# Designing a minibinder against ribonuclease VapC

The target is ribonuclease VapC from Planctomycetota, possibly a single domain of that protein.

Target sequence: MTYWLDINVLVALFDAADAHHDAAHCWFAGVGAASWATCPITENGLIRVLSNPAYPTVFATPVDVTQRLRIFCSQPGHAFWSDVVSLTDSTLFDISRLRGHQQITDLYLAGLAARQGGRLATFDEHIPLGALVNVPRDVALVIPA

Starting binder sequence: MMSKREALMEMIENNDMTDEALDLIEELIDEASSPEDIQFVYSAIVLARLSLVFSSGPEITREELRRYRDRARRRERRLAQ

Modelled complex:
């Protein structure tokens, strides 16, 4: 089973002050490390979040975050998955079931996990799984906090 | 000639998490004199914790690294005063 790490899981892993930091590391060591994936959206998202000057707990440049991510992604069990799904594909996504623009990335990542045969690992209990077409609800795993 | 930071990062990248790596973390905490120094220490501890997952038979535990994280927080508070 390959776990697709949501941006909030990556943030929790890399930010020692994040409320989910210890839960993310415990889960990754016990479950996720055997096979996990990142994609351009999750990698870019992590870099953007942690290198934001307004982010209160990590003072890092884009260079610093990219280097840390490179080290993490060089480990055994990591897969890089390209963006092979489209939100415009009505055989996978029903966008009319979204409640707002803030759910777009979560829906995309759940659809990518479904297409690749993996599971989206997340701390967000409100992933818009109802907007996926013919996808089992266990496509997302909510990590216990 | 390799700096303490470079030596620690090489150990982390190679999943070589031994007592020497802990000694380097402790030294870097005690030598920290700026917010930038403390941020390097926090990032190194995070990466060390991840490296332990991939290390074959590591001598270091997560609890040991948690204690160093707490030590780094104490150093940070002292530098802010």
């Amino acid at each position: 089973m390959t776990y697709w790490l949501d941006i909030n899981v990556l943030v929790a892993l890399f930010d020692a002050a994040d409320a989910h930091h210890d839960a993310a590391h415990c889960w990754f060591a016990g479950v996720g490390a055997a096979s996990w994936a990142t994609c351009p959206i999750t990698e870019n998202g992590l870099i953007r979040v942690l290198s934001n000057p307004a982010y209160p707990t990590v003072f890092a440049t884009p260079v610093d975050v990219t280097q840390r991510l490179r080290i993490f992604c060089s480990q055994p069990g990591h897969a890089f998955w390209s963006d092979v799904v489209s939100l415009t594909d009505s055989t996978l996504f029903d966008i009319s079931r979204l409640r707002g623009h803030q759910q777009i990335t979560d829906l995309y990542l759940a659809g990518l996990a479904a297409r690749q045969g993996g599971r989206l690992a997340t701390f967000d209990e409100h992933i818009p799984l109802g907007a996926l077409v013919n996808v089992p609800r266990d496509v997302a795993l909510v990590i216990p906090a | 000639m390799m700096s303490k930071r470079e030596a620690l990062m090489e150990m982390i990248e190679n999943n070589d998490m031994t007592d020497e790596a802990l000694d380097l973390i402790e030294e870097l905490i005690d030598e920290a004199s700026s917010p930038e120094d403390i941020q390097f220490v926090y990032s190194a501890i995070v990466l060390a914790r991840l490296s332990l997952v991939f290390s074959s038979g590591p001598e270091i535990t997560r609890e040991e690294l948690r204690r160093y994280r707490d030590r780094a927080r104490r150093r940070e508070r002292r530098l802010a005063q």

All structures and binding outcomes described here are computational predictions, and none was measured.

## The edges of the interface

Trial 1, E13D+R49Y+R69S, was predicted to be very damaging. In the starting binder, E13 had formed a salt bridge with target R70 and rested against target I71. Binder R49 and R69 had both paired with target D22, and R49 also lay against target H25. The variant had no reliable docked position. Removing both positive partners of D22 is a plausible cause, but the three edits could not be judged separately.

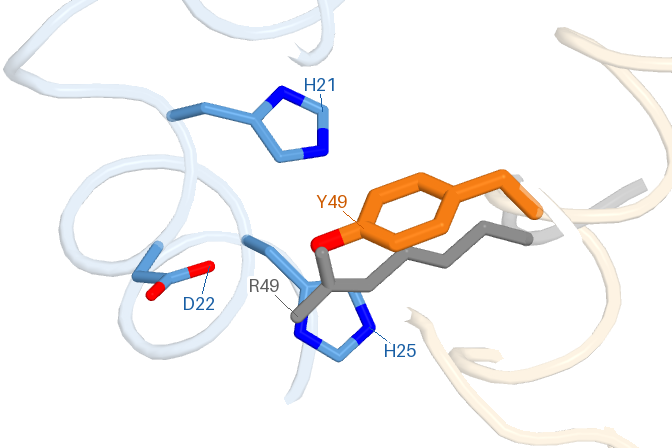
R49Y beside target H21, D22 and H25, with the old side chain gray, the new one orange and target residues blue, as in all close-ups. These views use one predicted model apiece and draw its polar contacts as dashes; some don't hold up in repeat predictions, and the text doesn't count them.

Trial 2 made N15S+R62L, which was predicted to be severely harmful. Binder N15 had hydrogen-bonded to target Q75, which the shorter serine only grazed. Binder R62 had just brushed target A29, and leucine made no lasting contact. Binder Q39 also lost its hydrogen bond to the backbone of target F59. The missing bonds may explain the decline, though neither edit was tested alone.

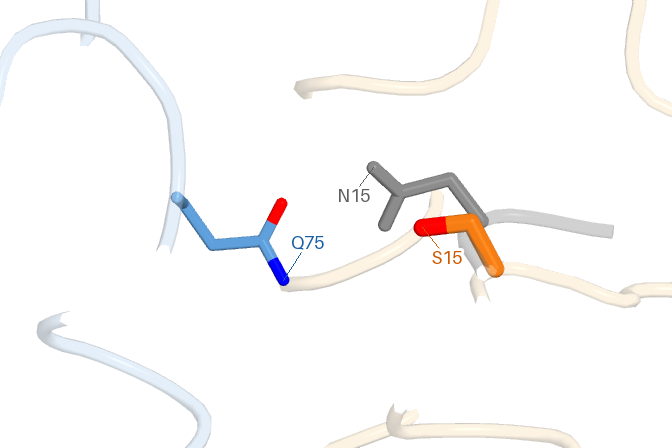
N15S shown with target Q75.

In trial 3, E13W+V46W was predicted to be highly damaging. It replaced binder E13, the partner of target R70 and I71, and binder V46, which had sat against target F14. No dependable complex emerged. Tryptophan may have been too bulky for a space that held valine, or the loss of the glutamate may have mattered.

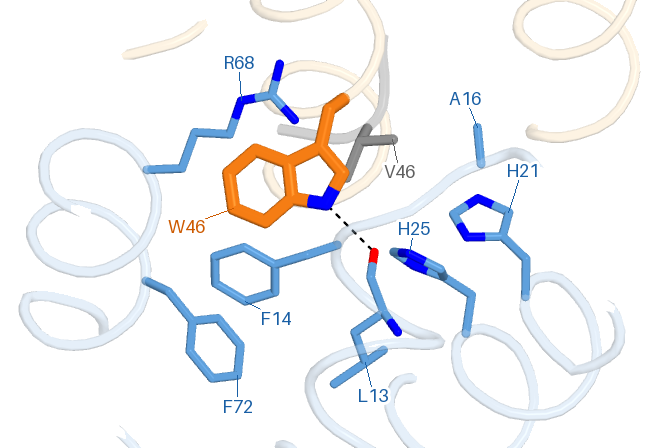
V46W among target L13, F14, A16, H21, H25, R68 and F72.

Q39N+R62E, in trial 4, was predicted to be advantageous and became the best design so far. Binder Q39 had lain against target V58 and F59 and hydrogen-bonded to the F59 backbone. The shorter asparagine kept only the packing against F59. At binder position 62, a faint touch on target A29 gave way to no stable contact. These contacts did not explain the gain, and neither edit could be credited individually.

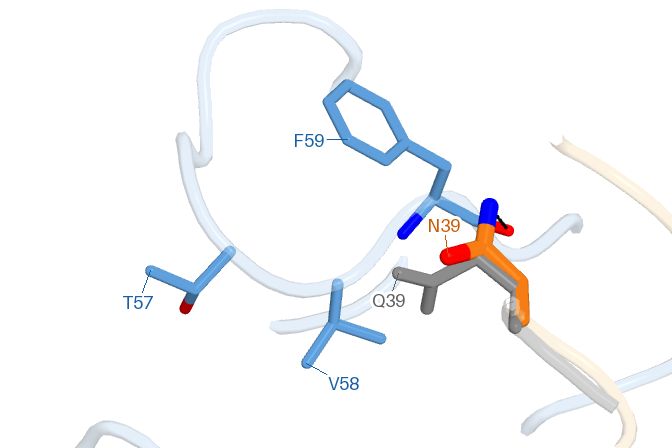
Q39N next to target T57, V58 and F59.

## The middle of helix 3

Trial 5 tested R49K alone, and it was predicted to be very harmful. In the best design so far, binder R49 hydrogen-bonded to target H21, formed a salt bridge with D22 and lay against H25. Lysine kept the H21 and H25 contacts but lost the salt bridge, and a new contact between binder M9 and target I71 did not compensate. Positive charge alone was apparently insufficient. Arginine's longer reach and broad guanidinium group probably let it engage H21 and D22 together.

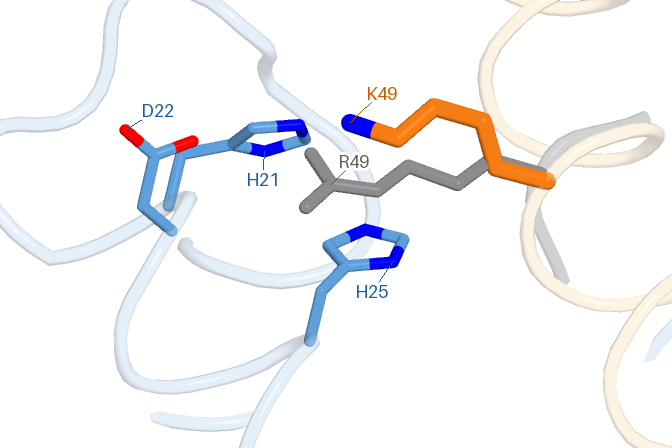
R49K with target H21, D22 and H25.

The single edit of trial 6, V46D, was predicted to be strongly damaging. Binder V46 had packed against target F14, whereas aspartate only skimmed target L13, F14, D15, A16, H21 and H25. Binder R69 gained a contact with target A16. A carboxylate is costly to remove from water, and here it found no salt bridge in return, which likely made it a poor substitute for a nonpolar side chain.

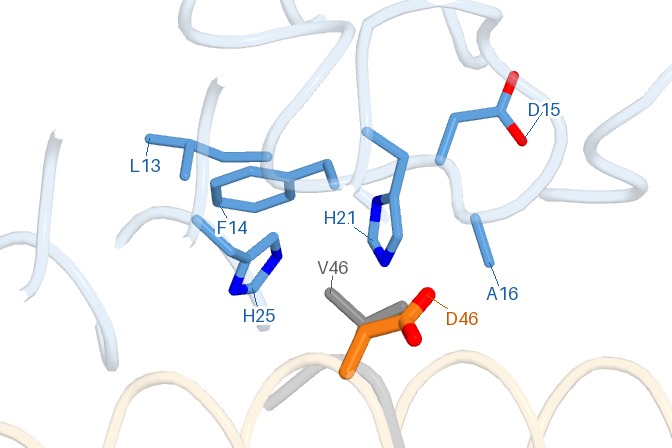
V46D among target L13, F14, D15, A16, H21 and H25.

For trial 7, N15Y+L47A was predicted to be harmful by a wide margin. Binder N15 had supplied the hydrogen bond to target Q75, and binder L47 had rested against target R68. The variant could not be placed reliably on the target. Tyrosine cannot reproduce the geometry of a short amide, and alanine offers little packing surface, so either edit could have contributed.

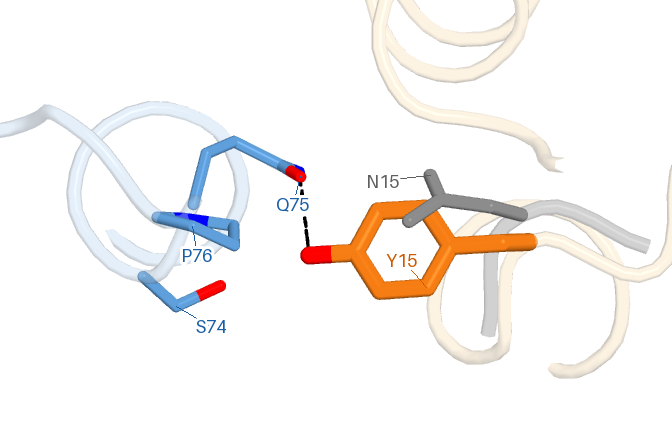
N15Y near target S74, Q75 and P76.

Trial 8 introduced L47Q+L50H, predicted to be harmful. Glutamine at binder position 47 still lay against target R68. Binder L50 had nestled among target H25, F28 and F72. Histidine kept F72, gave up the other two, and instead met target F14 and hydrogen-bonded to the backbone of target L13. Binder V46 also reached target A16. The new bond may not have repaid the cost of putting polar groups on a largely aromatic surface, although the two edits were not separated.

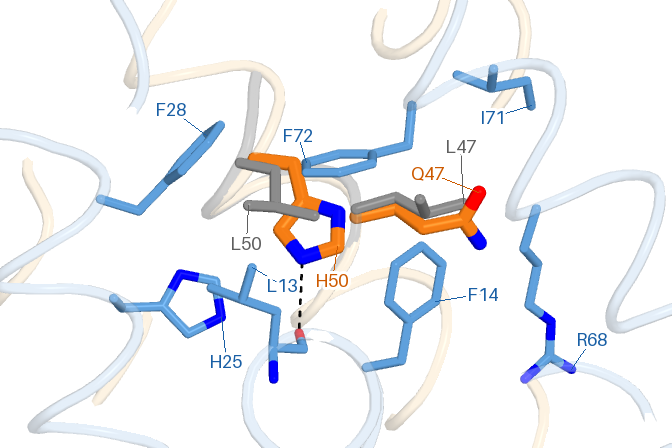
L47Q+L50H with target L13, F14, H25, F28, R68, I71 and F72.

R49S, the only edit in trial 9, was predicted to be severely damaging. Serine is uncharged and far too short to replace binder R49 against target H21, D22 and H25, and no credible docked arrangement was found. Together with the lysine result, this suggested that the position needed both charge and reach.

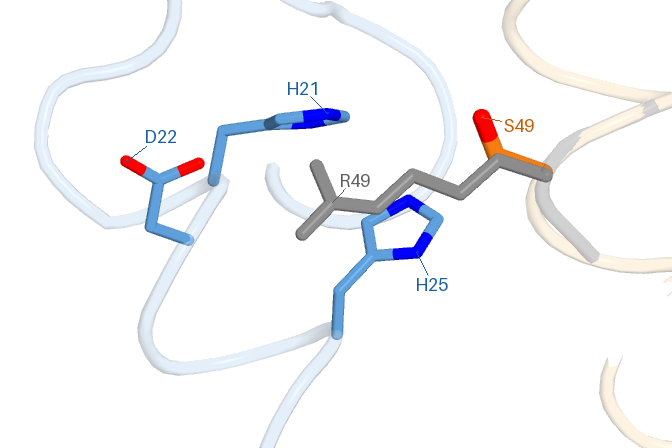
R49S alongside target H21, D22 and H25.

In trial 10, N39L+R49Y was predicted to be very damaging, and the binder docked differently. Binder position 39 moved from target F59 to A33 and A34. Binder position 49 left target H21, D22 and H25 for R68 and I71. These contacts belonged to a new arrangement, so they said little about fit at the original sites. The shift was consistent with R49 anchoring the binder, though N39L may have shared responsibility.

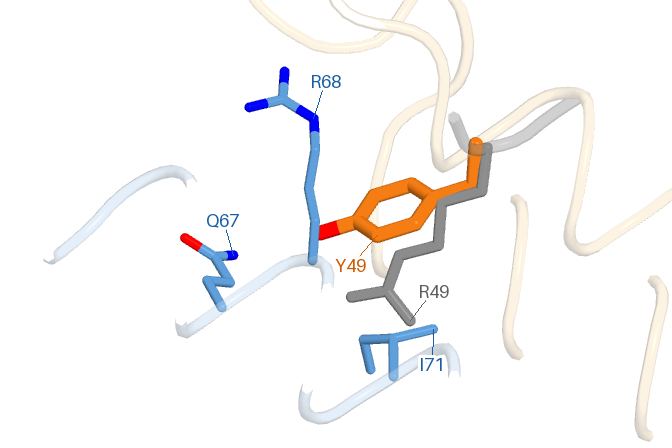
R49Y near target Q67, R68 and I71, with the old binder laid onto the new pose.

## Along the face of helix 3

Trial 11 changed one residue, F54T, and was predicted to be highly harmful. The ring of binder F54 had spanned target F28, A33, W36, Q75 and P76. Threonine kept P76 and hydrogen-bonded to Q75 but lost the rest. Elsewhere, binder M9 and E13 gained contacts with target I71, and the backbone of binder I12 bonded to Q75, while the salt bridge from binder R49 to target D22 disappeared. A small polar group evidently could not replace the ring's broad nonpolar surface, and its effects seemed to spread across the interface.

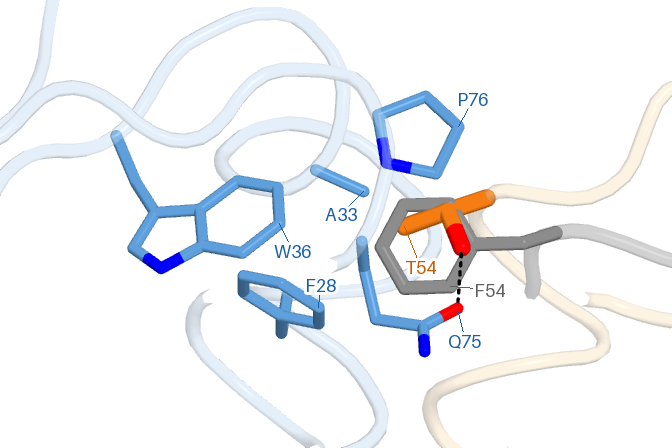
F54T with target F28, A33, W36, Q75 and P76.

L47M, in trial 12, was predicted to be helpful and was carried forward in the new best design so far. Binder L47 had packed only against target R68. Methionine kept that contact and added target F14 and I71, while binder E13 also settled against I71. Methionine is still nonpolar but is longer, unbranched and more flexible, which probably let it follow this surface more closely.

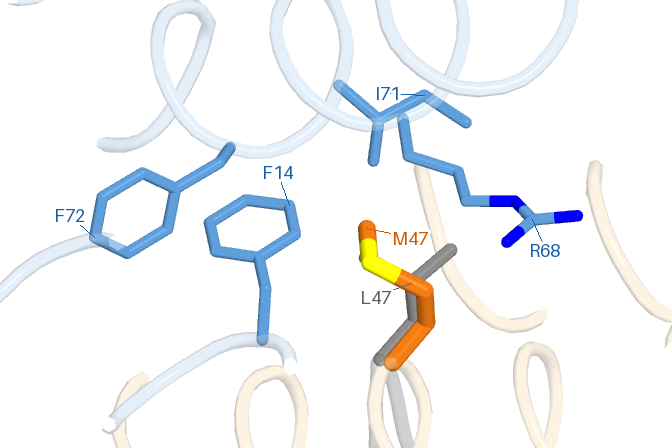
L47M among target F14, R68, I71 and F72.

Trial 13 added S43Q+V53I+R69F, a combination predicted to be advantageous, and this became the best design so far. Binder S43 had hydrogen-bonded to target R68. Glutamine still lay against R68 but bonded to the backbone of target F59, which binder Q39 had done at the start. Isoleucine at binder position 53 kept valine's contacts with target F28 and A29, using a slightly larger side chain. Binder R69 had by then only grazed target A16, whereas phenylalanine packed against it. Binder M47 lost its contact with target F14. Fuller packing and the backbone bond could both have helped, but no edit was isolated.

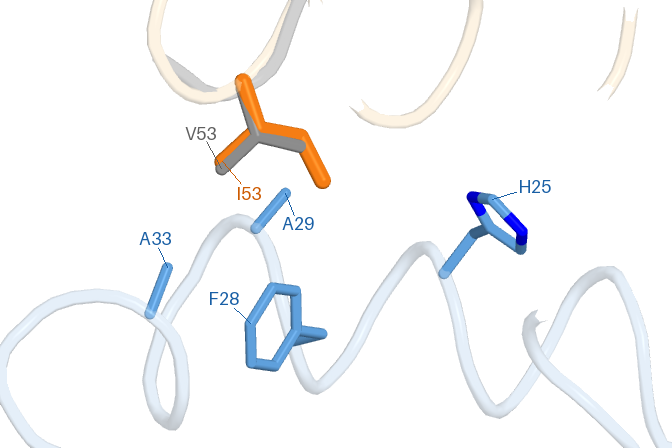
V53I beside target H25, F28, A29 and A33.

The pair in trial 14, N39I+F69L, was predicted to be strongly harmful. Binder N39 had rested on target F59, and binder F69 on target A16. The variant had no trustworthy docked position. Both new side chains could in principle make nonpolar contacts, so shape may have mattered, but the cause remained unresolved.

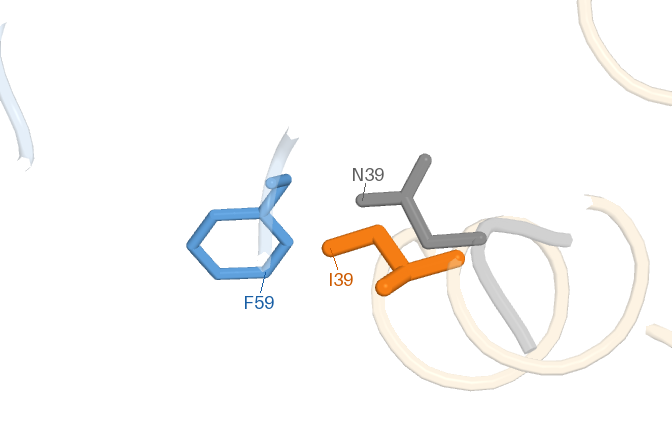
N39I near target F59, with the variant laid onto the earlier design's pose.

## Position 46 and the flanking helices

Trial 15 combined V46D+E62Y+R78E and was predicted to be damaging. Binder V46 now packed against target F14, A16 and H21, and aspartate kept only F14. Binder E62 had made no stable contact, whereas tyrosine hydrogen-bonded to target D22 and lay against H25. Binder position 78 had no lasting contact before or after. Binder Y42, Q43 and L50 gained contacts with target V58, D64 and L13, respectively, but binder R49 lost its salt bridge to D22. Tyrosine may have competed with R49 for that residue.

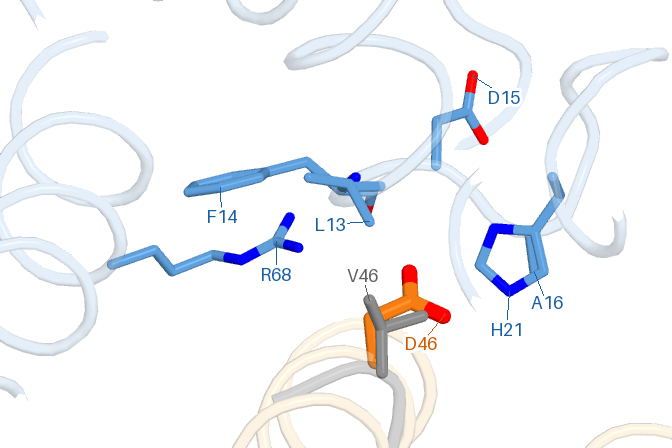
V46D with target L13, F14, D15, A16, H21 and R68.

V46D+E62Y, in trial 16, was likewise predicted to be harmful, so R78E was not needed for a decline. Binder D46 lost valine's packing and sat close to the like charge of target D15. Binder Y62 hydrogen-bonded to target H21 and D22 and rested on H25, and the salt bridge of binder R49 was again missing. Binder Y42 and Q43 gained contacts with target V58, and Q43 with target D64. Trial 6 made the aspartate a likely culprit, while the effect of tyrosine alone remained unknown.

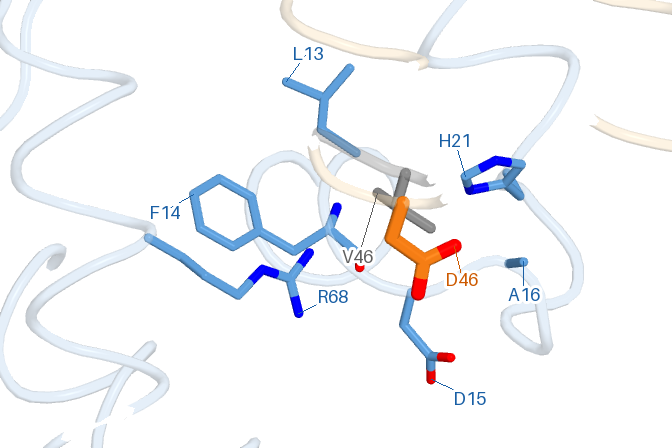
V46D amid target L13, F14, D15, A16, H21 and R68.

In trial 17, I12F was predicted to be damaging. Binder I12 had only brushed target I71 and Q75, whereas phenylalanine packed against I71. Binder M9 also gained a contact with target Q67, and binder L50 with target F28. The added contacts did not explain the decline.

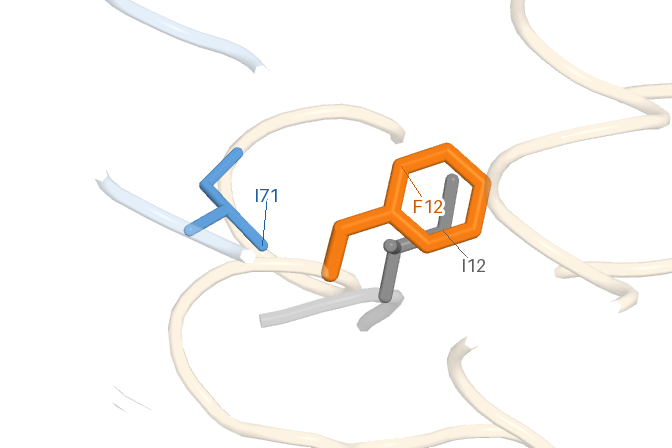
I12F next to target I71.

## The whole interface

The best design overall came from trial 13 and carried Q39N+S43Q+L47M+V53I+R62E+R69F. It was predicted to bind far better than the starting design, with a confidently modelled interface.

Final binder sequence: MMSKREALMEMIENNDMTDEALDLIEELIDEASSPEDINFVYQAIVMARLSLIFSSGPEITEEELRRYFDRARRRERRLAQ

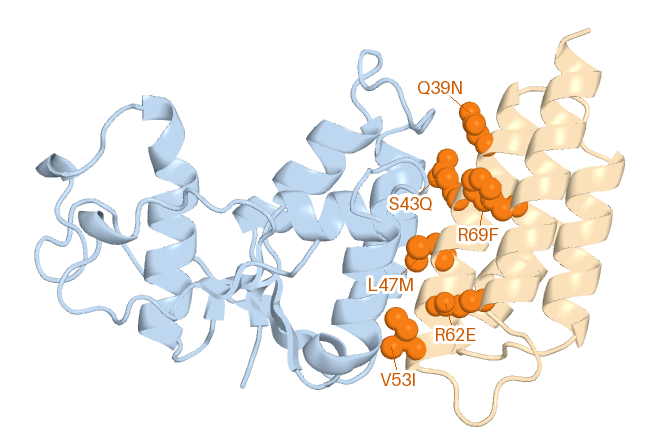
The final complex, with the target pale blue, the binder pale orange and side chains that differ from the start as orange spheres.

The predictions favored a binder whose third helix carried most of the interface, with arginine at position 49 engaging target H21, D22 and H25. Around it, they favored nonpolar binder side chains: a compact valine at 46 against target F14, A16 and H21, a flexible methionine at 47 against target R68 and I71, and a broad phenylalanine at 54 against target F28, A33, Q75 and P76.

Other preferences rested only on combined edits. These were binder L50 against target H25 and F72, binder I53 against target F28 and A29, and binder F69 against target A16. At the edges, amide side chains appeared suitable, with binder N15 bonding to target Q75, binder N39 resting on target F59, and binder Q43 bonding to the F59 backbone.

The predictions disfavored replacing binder R49, even with lysine, putting aspartate at binder position 46 near target D15, exchanging binder F54 for a small polar residue, and enlarging binder I12 to phenylalanine. Extra contacts were no guarantee of improvement, particularly when they came with the loss of the salt bridge to target D22.